# Editing an antibody Fv against dihydroorotate dehydrogenase

The starting design is an antibody Fv that sits across a helix, a strand and nearby loops of dihydroorotate dehydrogenase from Alphaproteobacteria. All structures and outcomes here come from computation, not from measurement.

Target, possibly a single domain: MKNTIYKILRETEWKNFQSENIFTGSVHDKRDGFIHMSANTQLMGTLDKHYVDIKTIILAQFDAKLLQGVKWEISRGGEKFPHIYGTLTASALKQYWTLEAGENSRFTLPKNI

Starting design: VH: DVQLKQSGPGLVQPSQSLSITCTVSGFSLTDSRIHWVRQSPGKGLEWLGVIIDPDIKIYNAAFISRLTISKDNSKSQVFFKMNSLQANDTGIYYCGRALDGFTMGYWGQGTSVTVSS VL: DIQMTQTTSSLSASLGDRVTISCRASQDIEDLLNWYQQKPDGTVKLLIYYTSNLHSGVPSRFSGSGSGTDYSLTISNLEQEDIATYFCQQVDLFSATFGGGTKLEIK

Backbone model:
Amino acid sequence: MKNTIYKILRETEWKNFQSENIFTGSVHDKRDGFIHMSANTQLMGTLDKHYVDIKTIILAQFDAKLLQGVKWEISRGGEKFPHIYGTLTASALKQYWTLEAGENSRFTLPKNI
Amino acid sequence: DVQLKQSGPGLVQPSQSLSITCTVSGFSLTDSRIHWVRQSPGKGLEWLGVIIDPDIKIYNAAFISRLTISKDNSKSQVFFKMNSLQANDTGIYYCGRALDGFTMGYWGQGTSVTVSS
Amino acid sequence: DIQMTQTTSSLSASLGDRVTISCRASQDIEDLLNWYQQKPDGTVKLLIYYTSNLHSGVPSRFSGSGSGTDYSLTISNLEQEDIATYFCQQVDLFSATFGGGTKLEIK
Repeated sequence: MKNTIYKILRETEWKNFQSENIFTGSVHDKRDGFIHMSANTQLMGTLDKHYVDIKTIILAQFDAKLLQGVKWEISRGGEKFPHIYGTLTASALKQYWTLEAGENSRFTLPKNI
Repeated sequence: DVQLKQSGPGLVQPSQSLSITCTVSGFSLTDSRIHWVRQSPGKGLEWLGVIIDPDIKIYNAAFISRLTISKDNSKSQVFFKMNSLQANDTGIYYCGRALDGFTMGYWGQGTSVTVSS
Repeated sequence: DIQMTQTTSSLSASLGDRVTISCRASQDIEDLLNWYQQKPDGTVKLLIYYTSNLHSGVPSRFSGSGSGTDYSLTISNLEQEDIATYFCQQVDLFSATFGGGTKLEIK
């Protein structure tokens, strides 16, 4: 299991996380009953599929060892993704970036993630 | 057909433990989430917890100190145990299979529990 | 914590009536709202999930609507078998909060 996993957040979700020190899931996460996360290699696929028309996102990097309920599960595409049966706590946050979509509506990921 | 069959009615003396078995059929327990909910006269319907995996369980914070949920996938059974029952724990206890997340798509028949004084 | 309020605890209506049952959340719950039917014998069934999605096997006379904090369950042609108590539920990762229920009777 990778020790470093990522959540892509909308600005309103990020603002709420900063104020509460805890993230309890997006609407989609609450429907599915776990927080959807990504490994570094899965980030562009997630952005291209689910964030097509979004101008700004926050990429938040977490230490998976500091999270409870981490389970790597097969999603609809047959690949395993990290799912959190619990919350994301500020204490598990390692780093974050505010990313803006380019003119082609795609994001550029930070180096060395 | 999806079915969840619960153990029969329970009479429990104060401070004793409640045990309910939920036996499932018509779906794979291994791939399913089983929730527990109770209905009491004082508080209506309350969500108690969910088991996703033998190692992953989420409990309502109000019950976490006295509630244990477990399962045996090979027997298609989920086990509910709650300790230290009091009169206000009297009610109907349900197991249910999630449609997704915390939406209970299919419910057991309920187990009527009376905590006698 | 989010509170779910069903102001009407009991409702009487005639066969064939259009009946609306209301549920209000203490804050915006972003359509994460389900409806359940509990029959007098204690049997519980999911009717509507995420505001307006009809669960498999539920008659089309049931429908759900709403947004934000205000949600409704509608029965368009009341039948005898619809005698039940109806509960709304807010869905979250750590808890599911239910309304107090609305008991529907045929007059």

Numbering is sequential along each chain, not by an antibody scheme. Light-chain Leu32, Tyr50, Asp92 and Leu93 gather around the target helix bearing Lys30 and Arg31. Heavy-chain Arg33 and Gly101 hydrogen-bond to the backbones of target Asp32 and Arg31, respectively. Heavy-chain Ile52, Ile56 and Ile58 lie against target Tyr85, while heavy-chain Asp53 forms a salt bridge with target Lys71.

## Variant 1

Heavy-chain Ile58Asp + light-chain Leu32Trp ranks far worse than the starting design, which remains the current lead. Ile58 rests on target Tyr85, and Leu32 on target Val27, Lys30 and Arg31. The variant cannot be placed reliably. A charge beside the aromatic ring or extra bulk against the helix could be responsible.

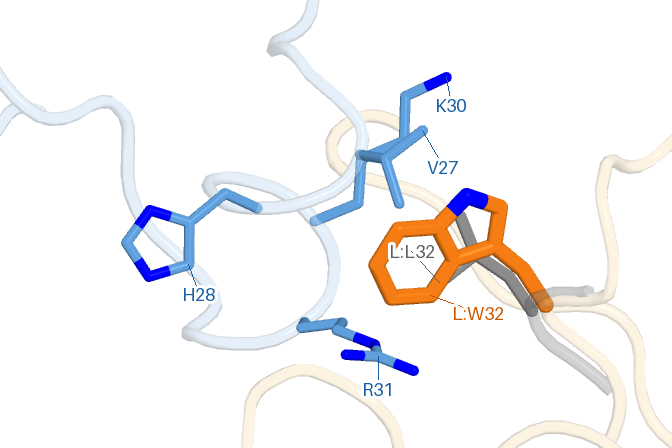
Light-chain Leu32Trp is overlaid on the earlier pose near target Val27, Lys30 and Arg31, with the old side chain gray, the new one orange and target residues blue. These views use one predicted model apiece and draw its polar contacts as dashes; the description keeps to bonds found in a majority of the models.

## Variant 2

With heavy-chain Ile52Val + Lys57Ile, predicted affinity increases, and both edits enter the current lead. In CDR-H2, the smaller valine still touches target Tyr85, while neither residue at 57 engages the target steadily. Heavy-chain Arg33 loses contact with target Phe34. These contacts do not explain the gain, and neither edit can be credited alone.

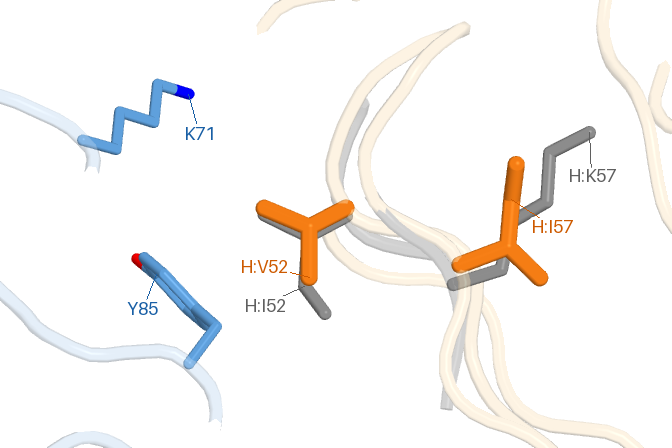
Heavy-chain Ile52Val + Lys57Ile is shown with target Lys71 and Tyr85.

## Variant 3

Light-chain Tyr50Val + Asp92Leu is strongly disfavored by the calculation and is dropped. Tyr50 lies against target Arg31 and hydrogen-bonds to its backbone, while Asp92 forms a salt bridge with target Lys30. No dependable pose emerges, but hydrocarbon side chains can supply neither polar interaction, which may account for the loss.

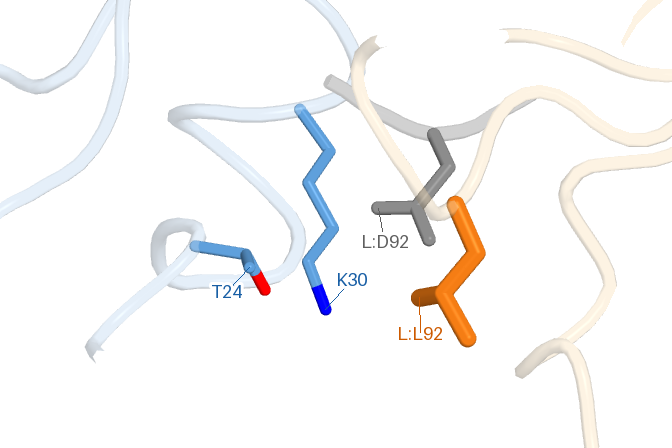
Light-chain Asp92Leu appears with target Thr24 and Lys30.

## Variant 4

Light-chain Asp92Tyr gives a poorer predicted binder, so Asp92 stays. Tyrosine still touches target Lys30 but loses the salt bridge. Light-chain Leu32 also parts from target Val27, and light-chain Leu93 from target Thr24 and Lys30. This CDR-L3 position seems to suit a small, negative partner for the lysine.

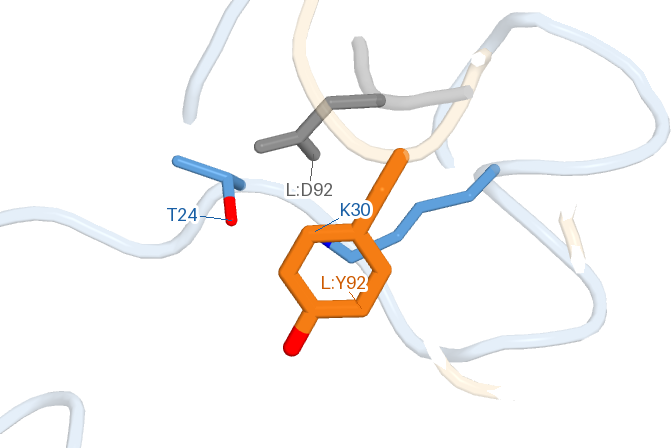
Light-chain Asp92Tyr is drawn beside target Thr24 and Lys30.

## Variant 5

With heavy-chain Arg33Gly, predicted affinity falls, and the edit is discarded. The CDR-H1 arginine hydrogen-bonds to the backbone of target Asp32, whereas glycine has no side chain and makes no lasting contact. The missing bond is the likely cost.

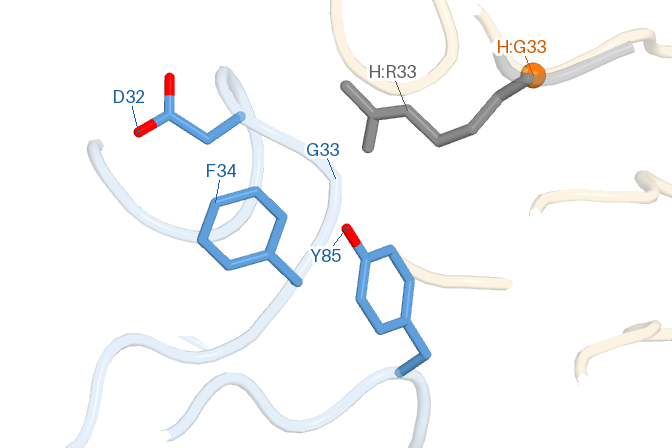
Heavy-chain Arg33Gly is shown with target Asp32, Phe34 and Tyr85.

## Variant 6

Heavy-chain Val52Leu ranks worse, leaving valine in place. Both residues touch target Tyr85, but with leucine, neighbouring heavy-chain Asp53 loses its packing against target Lys71. The longer, differently branched side chain may disturb the fit of CDR-H2.

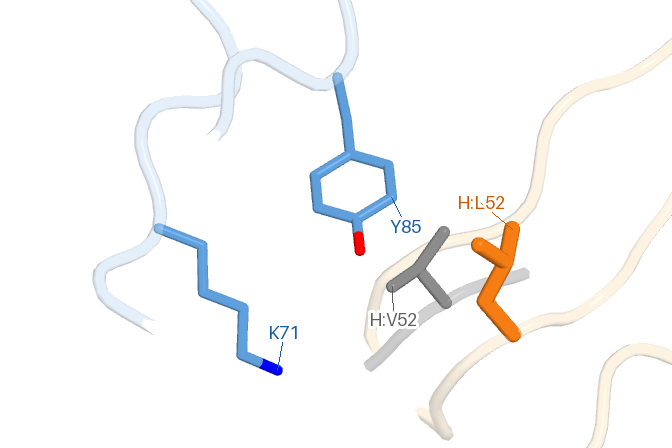
Heavy-chain Val52Leu appears with target Lys71 and Tyr85.

## Variant 7

Heavy-chain Ile56Val + Asp100Arg yields a much poorer predicted binder and is set aside. Ile56 contacts target Lys71 and Tyr85, and Asp100 sits near the like charge of target Asp32. Reversing that charge looks attractive, yet the variant has no trustworthy pose. Arginine may be too large, or valine may give up useful packing.

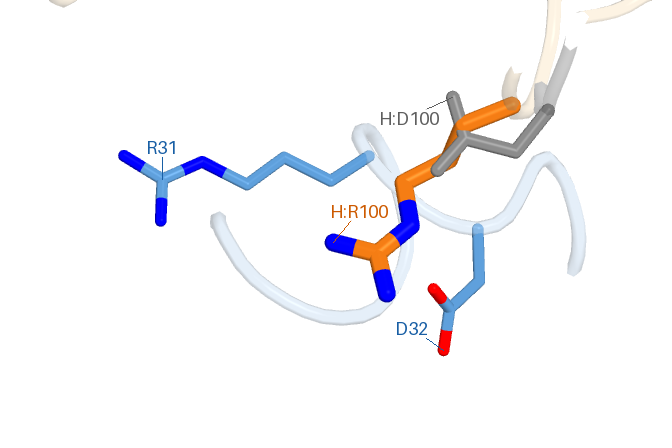
Heavy-chain Asp100Arg is drawn with target Arg31 and Asp32.

## Variant 8

Heavy-chain Asp100Thr + light-chain Tyr50Trp is favored by the calculation and becomes the current lead. Threonine removes the negative charge near target Asp32 and hydrogen-bonds to the backbone of target Arg31. Tryptophan still lies against Arg31 but loses tyrosine's hydrogen bond. Relief of repulsion is a plausible reason, as is the broader ring, though their contributions cannot be separated.

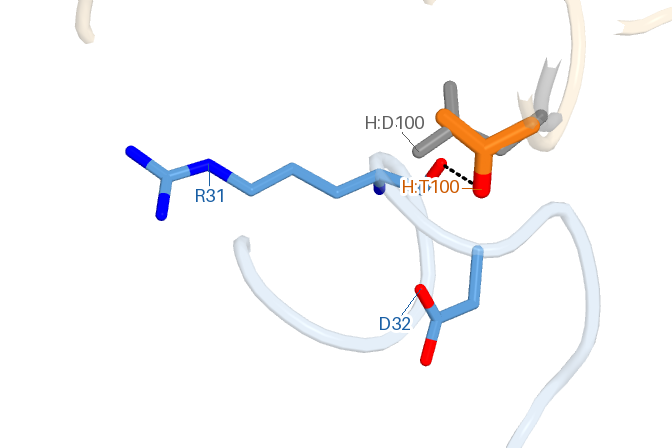
Heavy-chain Asp100Thr is shown beside target Arg31 and Asp32.

## Variant 9

For heavy-chain Gly101Arg + light-chain Leu93Asn, predicted affinity decreases sharply, and neither edit is kept. In the current lead, Gly101 shares a backbone hydrogen bond with target Asp32, and Leu93 nestles among target Thr24, Gly33, Phe34 and Ile35. The variant's placement is uncertain. Arginine could crowd the backbone contact, and polar asparagine could suit the leucine's site poorly.

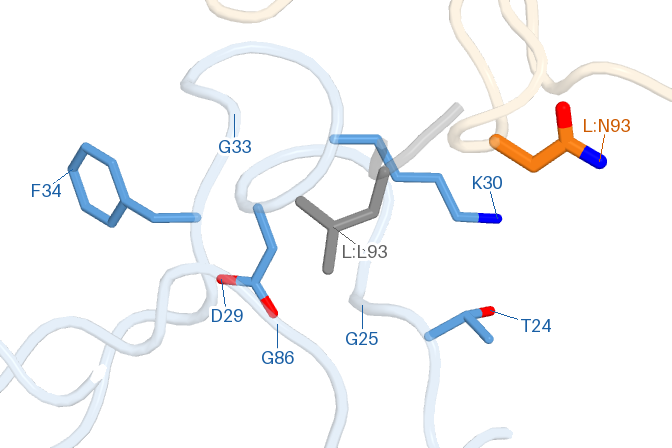
Light-chain Leu93Asn is overlaid on the earlier pose near target Thr24, Gly33 and Phe34.

## Variant 10

Heavy-chain Gly101Glu ranks far worse, so glycine remains. Glutamate presses against target Asp32 and Gly33, and the backbone hydrogen bond to Asp32 disappears. Heavy-chain Thr100 also loses its bond to target Arg31, and heavy-chain Asp53 its packing against target Lys71. Added bulk and a negative charge beside an aspartate probably both interfere.

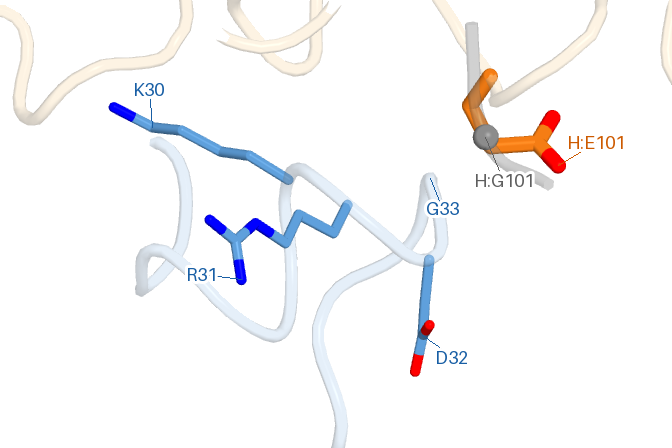
Heavy-chain Gly101Glu appears with target Arg31, Asp32 and Gly33.

## Variant 11

Heavy-chain Arg33Lys + Asp53Gly is disfavored by the calculation and is not carried forward. Lysine touches target Tyr85 but lacks arginine's hydrogen bond to target Asp32. Glycine only grazes target Lys71, with no salt bridge. Either lost polar interaction could explain the result.

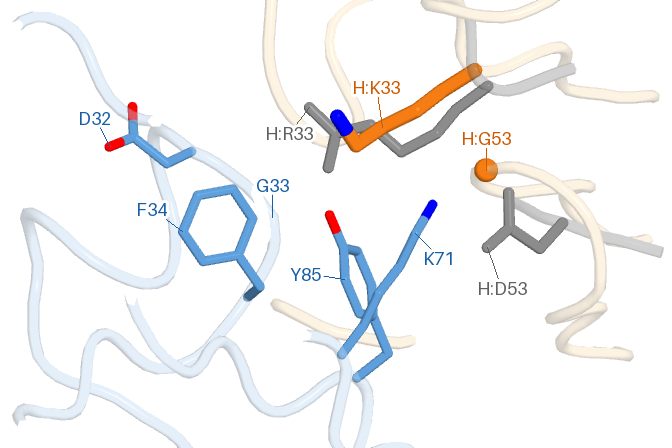
Heavy-chain Arg33Lys + Asp53Gly is drawn with target Asp32, Lys71 and Tyr85.

## Variant 12

With light-chain Phe94Leu, predicted affinity rises, and the edit joins the current lead. Phenylalanine touches target Tyr85 and Gly86, whereas leucine touches only Gly86. Heavy-chain Arg33 regains target Phe34, and heavy-chain Ile56 reaches target Gly69. Heavy-chain Thr100 shifts its hydrogen bond from target Arg31 to Asp32. The smaller side chain may let the heavy chain settle more closely.

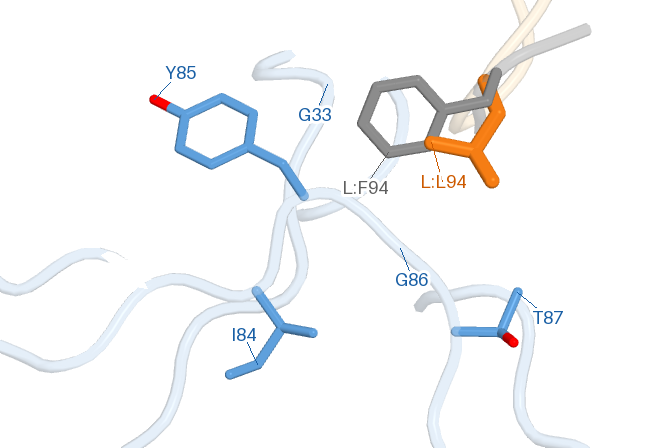
Light-chain Phe94Leu is shown with target Tyr85, Gly86 and Thr87.

## Variant 13

Light-chain Leu32Phe + Leu93Ala is a far poorer predicted binder, and both leucines stay. Leu32 lies along the target helix, while Leu93 spans target Thr24, Asp29, Lys30 and Gly33 through Ile35. The model finds no convincing pose. Alanine may leave a gap, and phenylalanine may be too bulky for the helix surface.

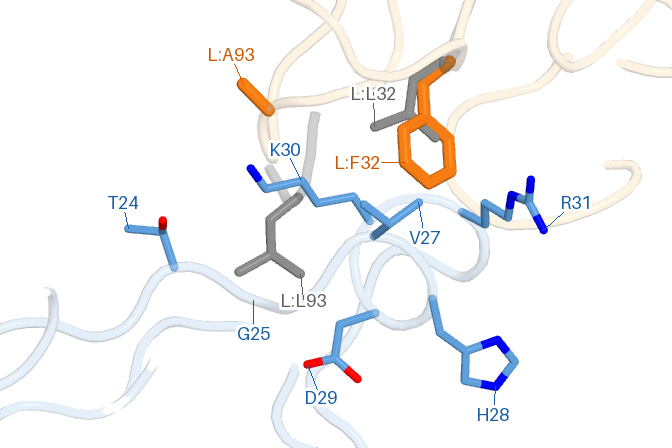
Light-chain Leu32Phe + Leu93Ala is overlaid on the earlier pose near target Thr24, Val27, Lys30 and Arg31.

## Variant 14

With light-chain Asp92Leu + Leu94Arg, predicted affinity falls steeply, leaving the current lead unchanged. Leu92 touches target Lys30 without the salt bridge. Arg94 keeps contact with target Gly86 and adds a hydrogen bond to its backbone. Heavy-chain Thr100 gains a bond to target Arg31, but light-chain Leu32 loses target Val27 and Lys30, and heavy-chain Arg33 loses target Phe34. The new bonds apparently cannot offset the lost charge pair and packing.

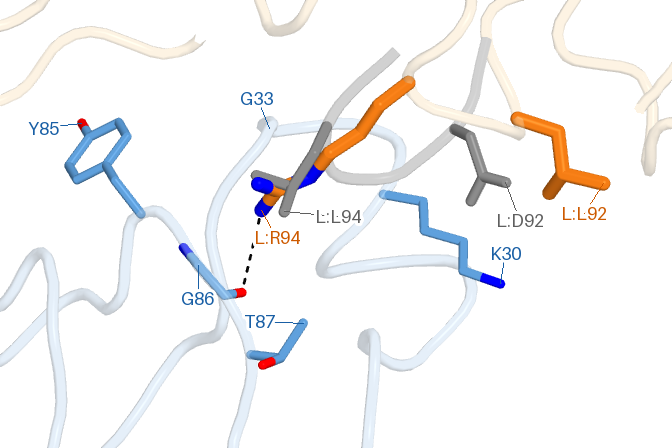
Light-chain Asp92Leu + Leu94Arg appears with target Lys30, Tyr85 and Gly86.

## Variant 15

Heavy-chain Asp53Asn + Gly101Asn ranks worse and is dropped. Neutral Asn53 loses the salt bridge to target Lys71 and merely brushes target Glu73 and Tyr85. Asn101 touches target Asp32 and Gly33, bonding to the backbone of target Lys30 instead of Asp32. Heavy-chain Thr100 gains a bond to target Arg31, while heavy-chain Arg33 and Ile56 lose some packing. The missing charge or the added bulk could be responsible.

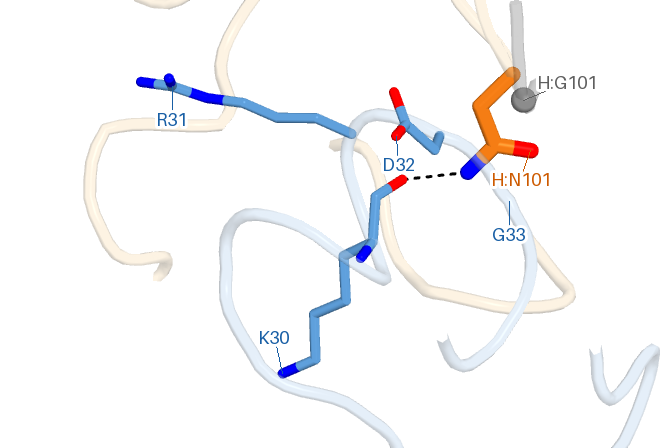
Heavy-chain Gly101Asn is drawn with target Lys30, Asp32 and Gly33.

## The final design

Variant 12 is the best overall, ranking far better than the start, with a confidently predicted interface. It carries heavy-chain Ile52Val + Lys57Ile + Asp100Thr and light-chain Tyr50Trp + Phe94Leu.

Final design: VH: DVQLKQSGPGLVQPSQSLSITCTVSGFSLTDSRIHWVRQSPGKGLEWLGVIVDPDIIIYNAAFISRLTISKDNSKSQVFFKMNSLQANDTGIYYCGRALTGFTMGYWGQGTSVTVSS VL: DIQMTQTTSSLSASLGDRVTISCRASQDIEDLLNWYQQKPDGTVKLLIYWTSNLHSGVPSRFSGSGSGTDYSLTISNLEQEDIATYFCQQVDLLSATFGGGTKLEIK

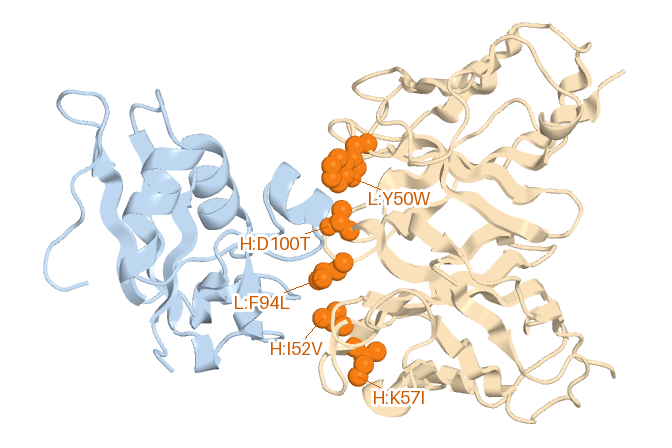
The whole final complex shows the target in pale blue, the binder in pale orange and side chains that differ from the start as orange spheres.

## What this target wants

The predictions favor acidic partners for two target lysines: light-chain Asp92 for Lys30 and, on evidence from paired edits, heavy-chain Asp53 for Lys71. Around target Asp32, they favor hydrogen bonds from heavy-chain Arg33 and the backbone of heavy-chain Gly101. Small, neutral heavy-chain Thr100 is favored jointly with aromatic light-chain Trp50, which lies against target Arg31.

Elsewhere, modest aliphatic side chains fare best in the models: light-chain leucines at 32, 93 and 94 along the helix and loops, and heavy-chain Val52 and Ile56 at target Tyr85. Of these, only positions 52 and 94 are tested alone. The predictions argue against removing either salt bridge, adding a side chain at heavy-chain 101, or enlarging these closely fitted aliphatic residues.